# A nanobody against a fungal AdoMet activation domain-containing protein

Target, the AdoMet activation domain-containing protein: MVKSDQDVIKDFNKTVNMTADELEKWLKLEASQNSGWSKDDGSGESVGHESGRKIIAILQKNPKKDPSKYDQDDIAHMRKVAAYNKRHLAQEEKAKQDTESNSYKSLKNWGHDAQKS

Starting nanobody, numbered sequentially like the target: QVQLVESGGGLVRPGGSLRLSCAASGSDYPFEAMGWYRQAPGKQRELVARITFLDRTKYADSVKGRFTISRDNAKNAVYLQMNSLKPEDTAVYYCNAKEFFGNGQDYWGQGTQVTVSS

Computed backbone of the complex, before any changes:
């Protein structure tokens, strides 16, 4: 069953526990560059970095997190972020706490810092 | 174990259409990208179309405007709508899926034959 926009917004704001500033600083670090990224599409940007950049924009456009202020493009991305984080966090919880793991680094690209939980 | 199961191949006349489907089983984990490659006898395998988890697409120049890739992230499934088929589209079409992280492993389907012939 497809979640309502309101439920998606709630899920997004619950799982994205990094501020726009924290995420922007993280994406500038070499550590945010996952080793498994394919470069054959010619874009030069990983899916995780694309997501993180969009999350930053969503957070900056609506700093008060007013549910009425998200447009449909933002909600579409928030839906993907919530789904990604939920499915990822359902896996090995211990590996997500290891700051050297690709799992931990990937979650941060999607706005979730497992160290804050 | 992750397994990719393709369907929808077959024989079709030039100008016809086919829809390929591929579903992943054995994983609840999202894939970073899913797509289709093809290989004709005596030729190297080539990318046909790819779609990322964020719906960014890439197509081979030879299929642009005729083929459309789409995905269903909830089902870990990818689809290729092939219109205006030409004899040069004849090949075995392989589904491919790439994980977000870890060892960067690619998964491949067994292939499905597409034959475009009068």
């Amino acid at each position: 069953m497809v979640k309502s926009d309101q439920d998606v917004i709630k899920d997004f704001n619950k799982t994205v526990n990094m501020t726009a500033d924290e995420l922007e600083k993280w994406l500038k670090l070499e550590a945010s560059q996952n080793s498994g990224w394919s470069k054959d599409d010619g874009s030069g940007e990983s899916v995780g970095h694309e997501s993180g950049r969009k999350i930053i924009a969503i957070l900056q456009k609506n700093p008060k997190k007013d549910p009425s202020k998200y447009d449909q493009d933002d909600i579409a991305h928030m839906r993907k972020v919530a789904a990604y984080n939920k499915r990822h966090l359902a896996q090995e919880e211990k590996a997500k706490q290891d700051t050297e793991s690709n799992s931990y680094k990937s979650l941060k690209n999607w706005g979730h810092d497992a160290q804050k939980s | 174990q992750v397994q990719l199961v393709e369907s929808g191949g077959g024989l079709v006349r030039p100008g016809g259409s086919l829809r390929l489907s591929c579903a992943a089983s054995g994983s609840d984990y999202p894939f970073e990208a899913m797509g289709w490659y093809r290989q004709a006898p005596g030729k190297q395998r080539e990318l046909v179309a790819r779609i990322t988890f964020l719906d960014r697409t890439k197509y081979a120049d030879s299929v642009k405007g005729r083929f459309t890739i789409s995905r269903d992230n909830a089902k870990n499934a990818v689809y290729l709508q092939m219109n205006s088929l030409k004899p040069e589209d004849t090949a075995v079409y392989y589904c491919n899926a790439k994980e977000f992280f870890g060892n960067g492993q690619d998964y491949w389907g067994q292939g499905t034959q597409v034959t475009v012939s009068s």

All structures and outcomes here were computed predictions, not laboratory measurements.

## CDR2 and CDR3 around target Y84 and W110

The first candidate was F53Y+F100E. The binder's F53 had rested against target K80, Y84 and W110, and its F100 against V47, Y84 and W110. With these mutations, the model suggested, the binder might well bind more avidly, and it became the running best. The pose shifted: Y53 kept the old partners, while E100 hydrogen-bonded to target S46 and the G48 backbone. Those polar groups plausibly suited a carboxylate, though either mutation could have contributed.

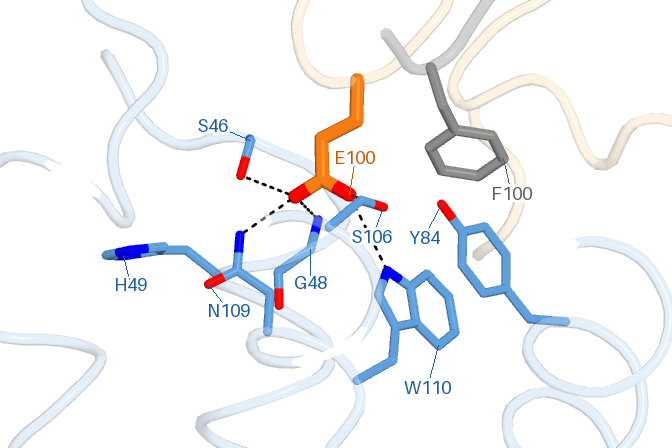
F100E near target S46, G48 and Y84, with the old side chain gray, the new one orange and target residues blue. In every panel, a dashed line is a polar contact in that particular model; some don't hold up in repeat predictions, and the text doesn't count them.

Next came F101Y+D106V. F101 had contacted target S32, N102, K105 and S106, while binder D106 had no consistent partner. On this prediction, the pair would make binding far weaker, and it was dropped. The binder moved and Y101 lay against target W110, suggesting that this pose accommodated the pair poorly.

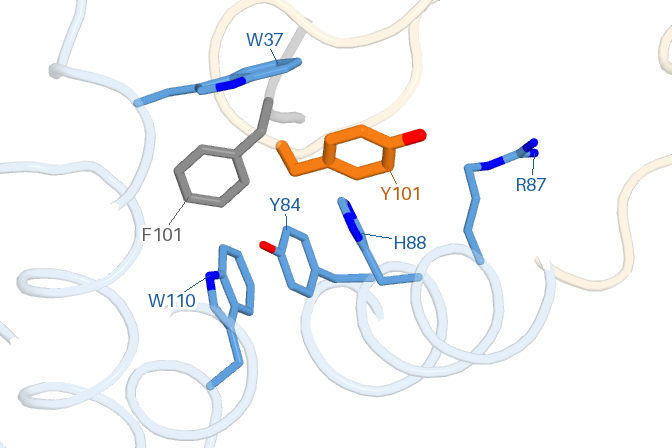
F101Y near target Y84, H88 and W110, with the old binder overlaid on the new pose.

## The loops facing target R87, H88 and W37

In D28Q+P30L, D28 had only grazed target R87, and P30 had leaned on it. Following these mutations, the binder was predicted to bind more tightly, and both were kept. In a shifted pose, Q28 made a backbone hydrogen bond to target R87 and touched Q91, while L30 lay against R87 and made a backbone bond to H88. Replacing proline frees a backbone NH and relaxes the loop, which may have helped.

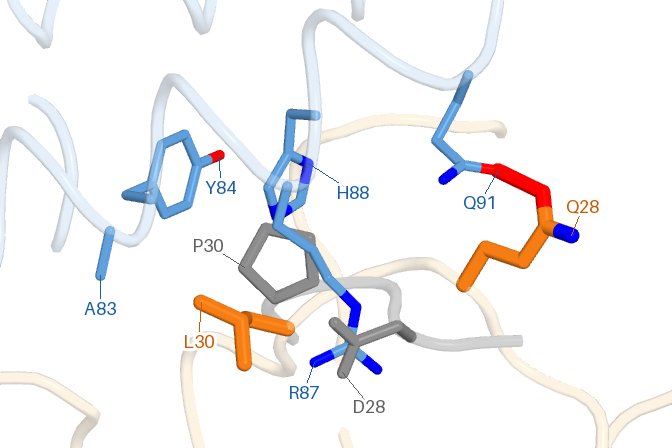
D28Q+P30L near target Y84, R87, H88 and Q91.

A33L+R50L+F101Y+D106V followed. A33 had touched target W37, R50 had formed salt bridges with D40 and D41, and F101 now lay against H88, S103, S106 and L107; binder D106 still had no steady partner. With all four introduced, the predicted verdict was improvement, giving a new running best. L33 and Y101 kept their partners, L50 only brushed target D41, and V106 stayed unengaged. Leucine may have covered W37 better, but the contacts did not single out a cause. F101Y+D106V, unfavorable earlier, was thus acceptable in different company.

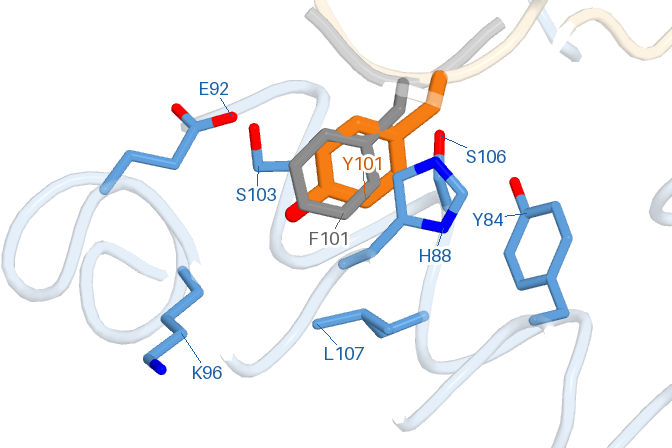
F101Y near target H88, S103, S106 and L107.

E32P+L33M replaced a glutamate that touched target V47 and hydrogen-bonded to Y84, and the leucine on W37. With this pair, the modelled binder might well bind less avidly, so it was set aside. P32 retained only target V47, while M33 extended its contacts to D40 and D41. Proline could not supply the Y84 bond and may have distorted CDR1, where binder Y29 lost its bond to target E92.

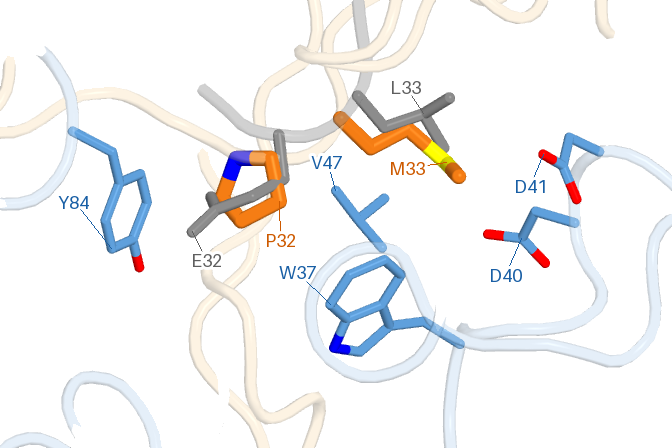
E32P+L33M near target W37, D40, D41, V47 and Y84.

## CDR3 and its flanking contacts

Y29E+L50Y+K58H+E100L spanned the interface. Y29 had contacted target H88, Q91 and E92, L50 had brushed D41, K58 had bonded to the D40 backbone, and E100 to the V47 and G48 backbones. On this prediction, the set would make binding much weaker, and it was discarded. Y50 gained backbone partners in target D40 and D41, but E29 and H58 scarcely made contact, and L100 lay on Y84. Leucine's side chain cannot hydrogen-bond, one plausible cost among several.

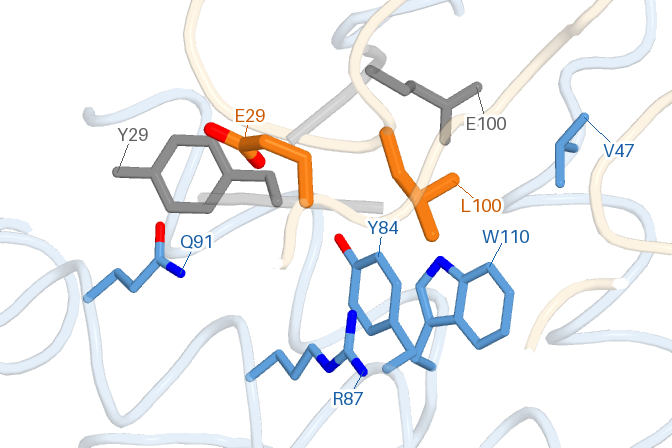
Y29E and E100L near target V47, Y84, R87 and Q91, with the old binder overlaid on the new pose.

L33A+Y101L shrank the residue on target W37 and the ring against H88, S103, S106 and L107. Following these mutations, the binder was expected to bind far less tightly, and neither was retained. A33 still reached target W37, but L101 kept only H88. Leucine probably could not span the surface that the ring had covered.

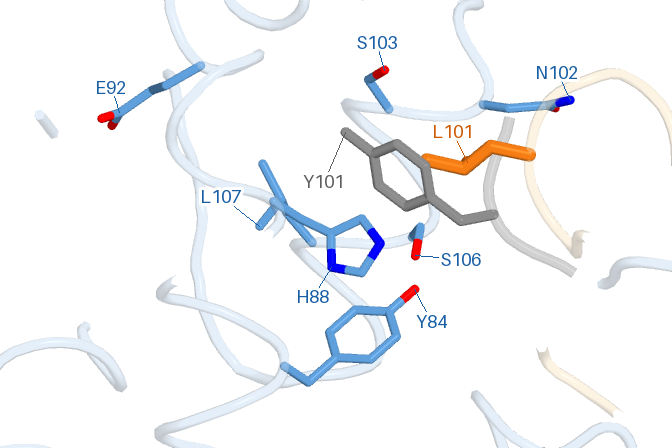
Y101L near target H88, S103, S106 and L107.

Q28D+L30D+L50R+E100F restored three starting residues and charged position 30. Q28 had bonded to target R87 and Q91, L30 had covered Y84, R87 and H88, L50 had skimmed D41, and E100 had held the V47 and G48 backbones. Once these were introduced, the computed verdict was severe impairment, and the running best stood. D28 barely made contact, R50 touched target D41, D30 formed a salt bridge with R87, and F100 settled among V47, Y84, H88 and W110. The new charge pair and aromatic packing apparently could not replace the lost hydrogen bonds and leucine contacts.

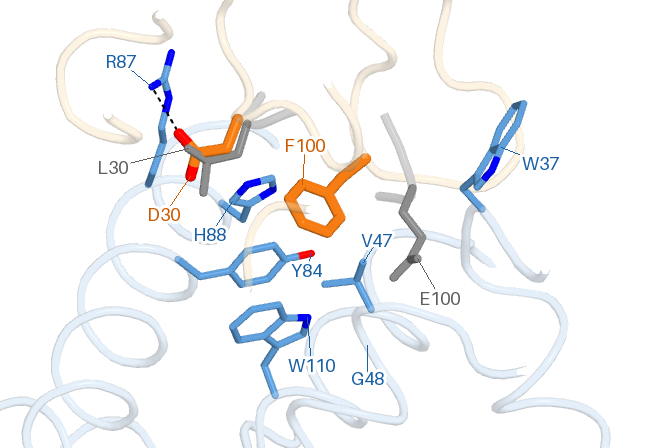
L30D and E100F near target V47, Y84, R87, H88 and W110.

## CDR1 at target Q91 and the CDR2 loop

Q28N+Y29W altered the glutamine bonded to target R87 and Q91 and the tyrosine bonded to E92. With them, the binder might well bind about as before, according to the model, and they were not adopted. N28 kept the same contacts, as suits bonds made through the backbone. W29 still covered target H88 and Q91 without the E92 bond, suggesting that bond was dispensable.

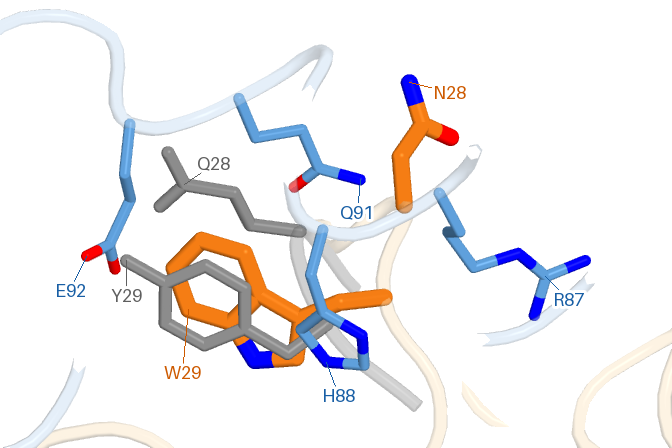
Q28N+Y29W near target R87, H88, Q91 and E92.

In L30T+R56Y, L30 had lain across target Y84, R87 and H88, while R56 had formed salt bridges with D41 and E50 and hydrogen bonds with S43 and the E45 backbone. On this prediction, the pair would make binding far weaker, and it was rejected. The pose shifted, T30 hardly reached the target helix, and Y56 touched only target K39. Neutral tyrosine presumably suited this acidic patch less well than arginine.

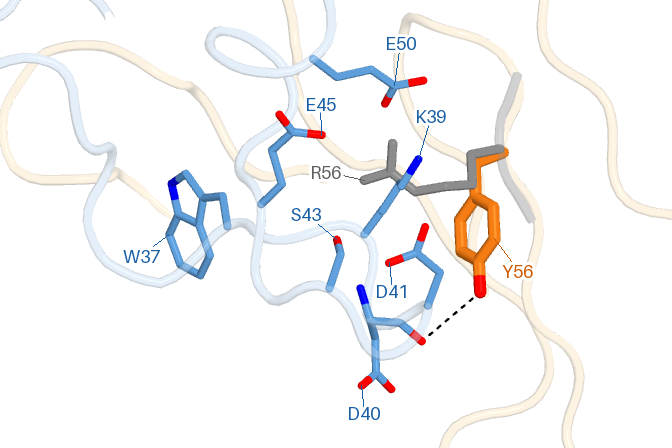
R56Y near target K39, D41, S43, E45 and E50.

Y53I+L54R changed the tip of CDR2. Y53 had contacted target K80, Y84 and W110, bonding to the K80 backbone, and L54 had nestled among V47, E50, S51, H77 and K80. Following these mutations, predicted binding was much looser, and they were abandoned. No reliable pose emerged, so the new contacts were unknown. Losing the ring or forcing a long cation beside target K80 could each have been responsible.

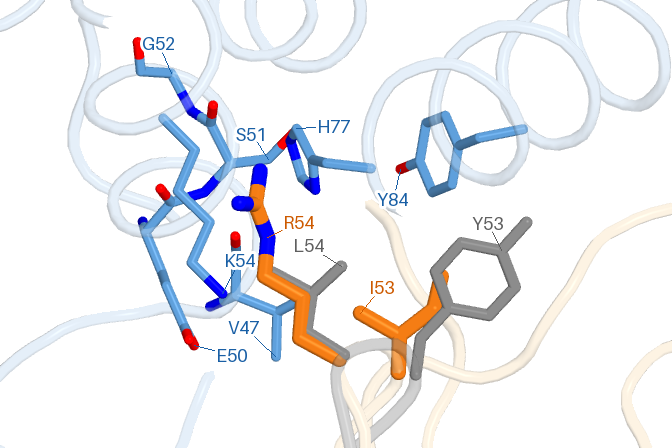
Y53I+L54R near target V47, E50, S51, H77 and Y84, with the variant overlaid on the earlier design's pose.

R56Y+E100D replaced the arginine bridging target D41 and E50 and shortened the glutamate bonded to the V47 and G48 backbones. With both introduced, the predicted verdict was impairment, leaving the running best unchanged. In a shifted pose, Y56 again touched only target K39, while D100 bonded to Y84 and S106. Aspartate may have been too short for the old site, although R56Y alone could explain the decline.

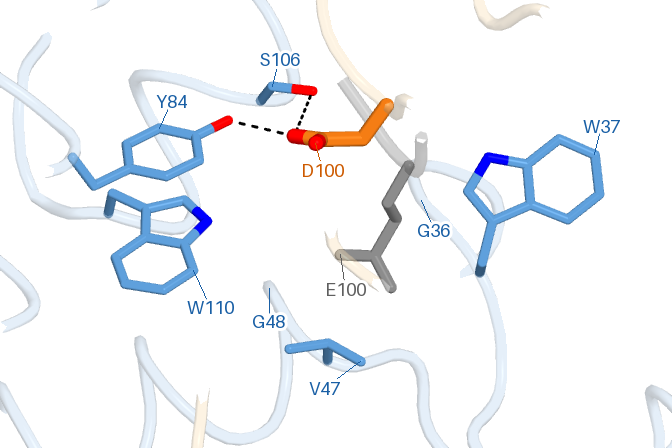
E100D near target V47, G48, Y84 and S106.

## CDR1 and CDR3 on either side of target H88

Y29E+Y53F+Y101E+G104D altered the tyrosines on target H88 and E92 (Y29), K80 and Y84 (Y53), and H88 and L107 (Y101), plus a glycine without steady contacts. With this set, the modelled binder might well bind far less avidly, and it was dropped. The pose moved: E29 paired with target R87, F53 lost Y84 and the K80 backbone bond, E101 went to N34, and D104 grazed W37. Exchanging rings for charges probably sacrificed too much packing around H88.

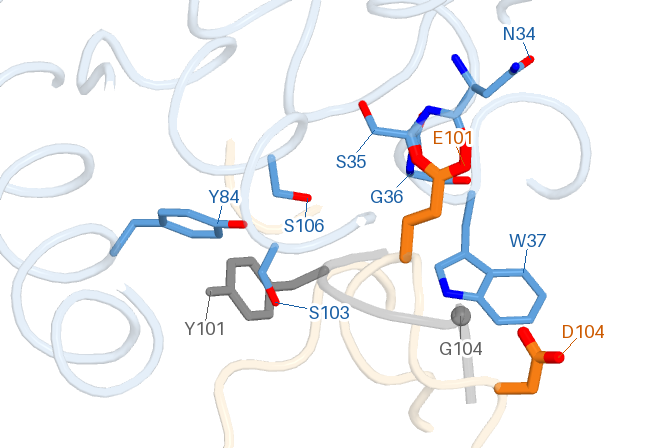
Y101E and G104D near target N34, W37, S103 and S106.

L30I+L33Y+K58R+Y101W preserved broad chemical character. L30 had covered target Y84, R87 and H88, L33 had touched W37, K58 had bonded to the D40 backbone, and Y101 had spanned H88 to L107. On this prediction, the set would make binding weaker, and it was not kept. I30 lost target H88, Y33 left W37 for D41, R58 bonded to the D41 backbone, and W101 made only glancing contacts. Shape therefore seemed to matter as well as chemistry.

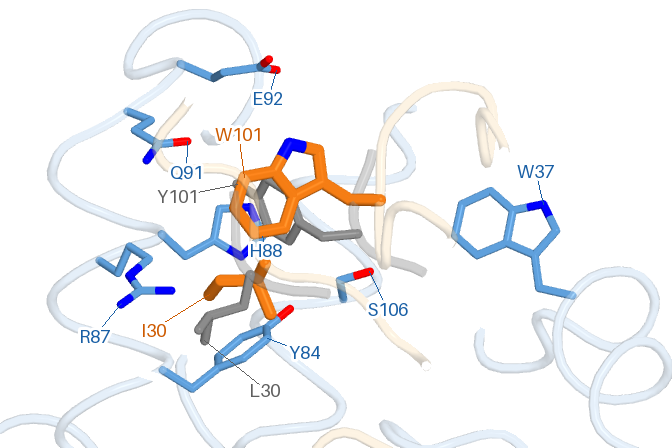
L30I and Y101W near target Y84, R87, H88 and S106.

In Q28F+E100S, Q28 had bonded to target R87 and Q91, and E100 to the V47 and G48 backbones. Following these mutations, the binder was predicted to bind less tightly, and they were set aside. F28 kept only its backbone bond to target Q91, and S100 rested on Y84. Like the other replacements for E100, serine did not reproduce its backbone bonds, a likely cost.

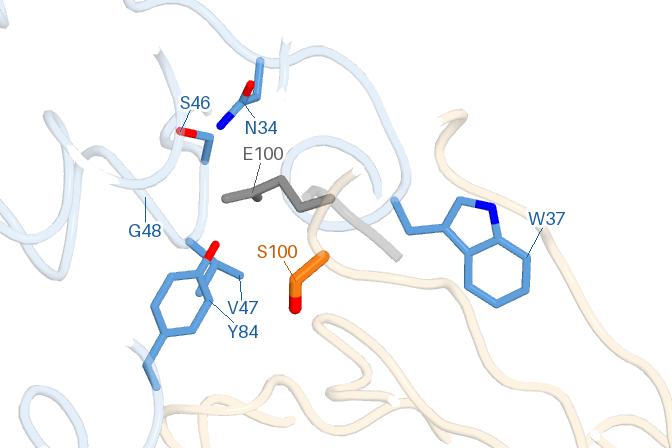
E100S near target S46, V47, G48 and Y84.

Q28H+Y29S again changed the residues against target R87, H88, Q91 and E92. With these introduced, the computed verdict was essentially no change, and the running best stayed. H28 made little contact, while S29 formed a backbone bond to target R87. That bond may have compensated for the missing ring, and this edge appeared tolerant.

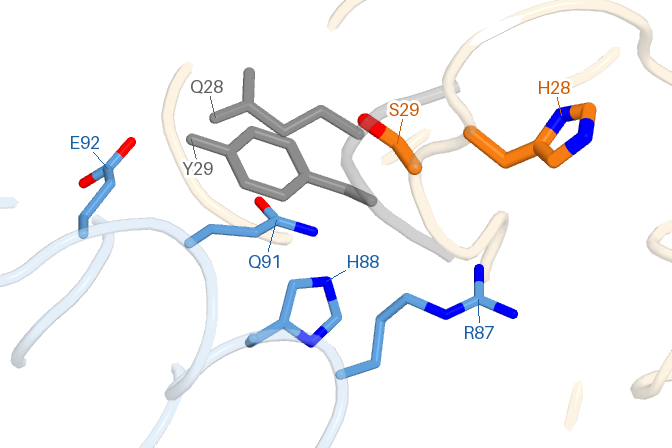
Q28H+Y29S near target R87, H88, Q91 and E92.

## The whole interface

The best design came from the fourth candidate and carried D28Q+P30L+A33L+R50L+F53Y+F100E+F101Y+D106V. It was predicted to bind far better than the starting nanobody, with a confidently modelled interface.

Final sequence: QVQLVESGGGLVRPGGSLRLSCAASGSQYLFELMGWYRQAPGKQRELVALITYLDRTKYADSVKGRFTISRDNAKNAVYLQMNSLKPEDTAVYYCNAKEEYGNGQVYWGQGTQVTVSS

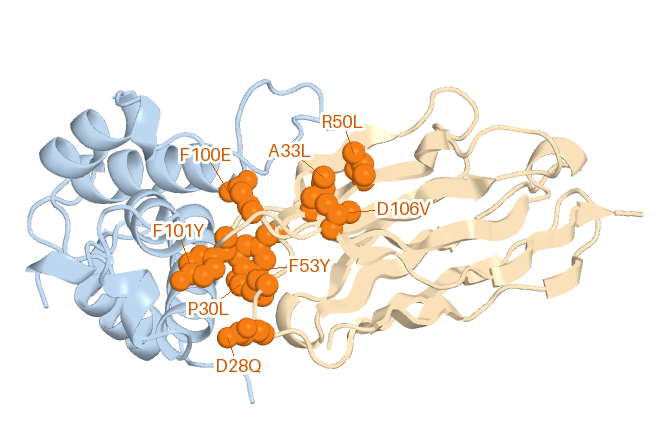
The final complex, with the target pale blue, the binder pale orange and side chains differing from the start as orange spheres.

Because mutations always came in groups, individual preferences remained inferences. The predictions favored leucine at binder position 30 across target Y84, R87 and H88, glutamate at 32 bonding to Y84, and leucine at 33 on W37. In CDR2, they favored tyrosine at 53 and leucine at 54 around target K80, with arginine at 56 facing the acidic D41 and E50. In CDR3, they favored glutamate at 100, reaching the target's V47 and G48 backbones, and tyrosine at 101 between H88 and L107.

Binder positions 28 and 29 tolerated several substitutions, and the salt bridges from position 50 seemed expendable. The predictions argued against acidic residues at 29, 30 or 101, proline at 32, a smaller aliphatic or bulkier ring at 101, replacing 53 and 54 together, and giving up R56 or E100.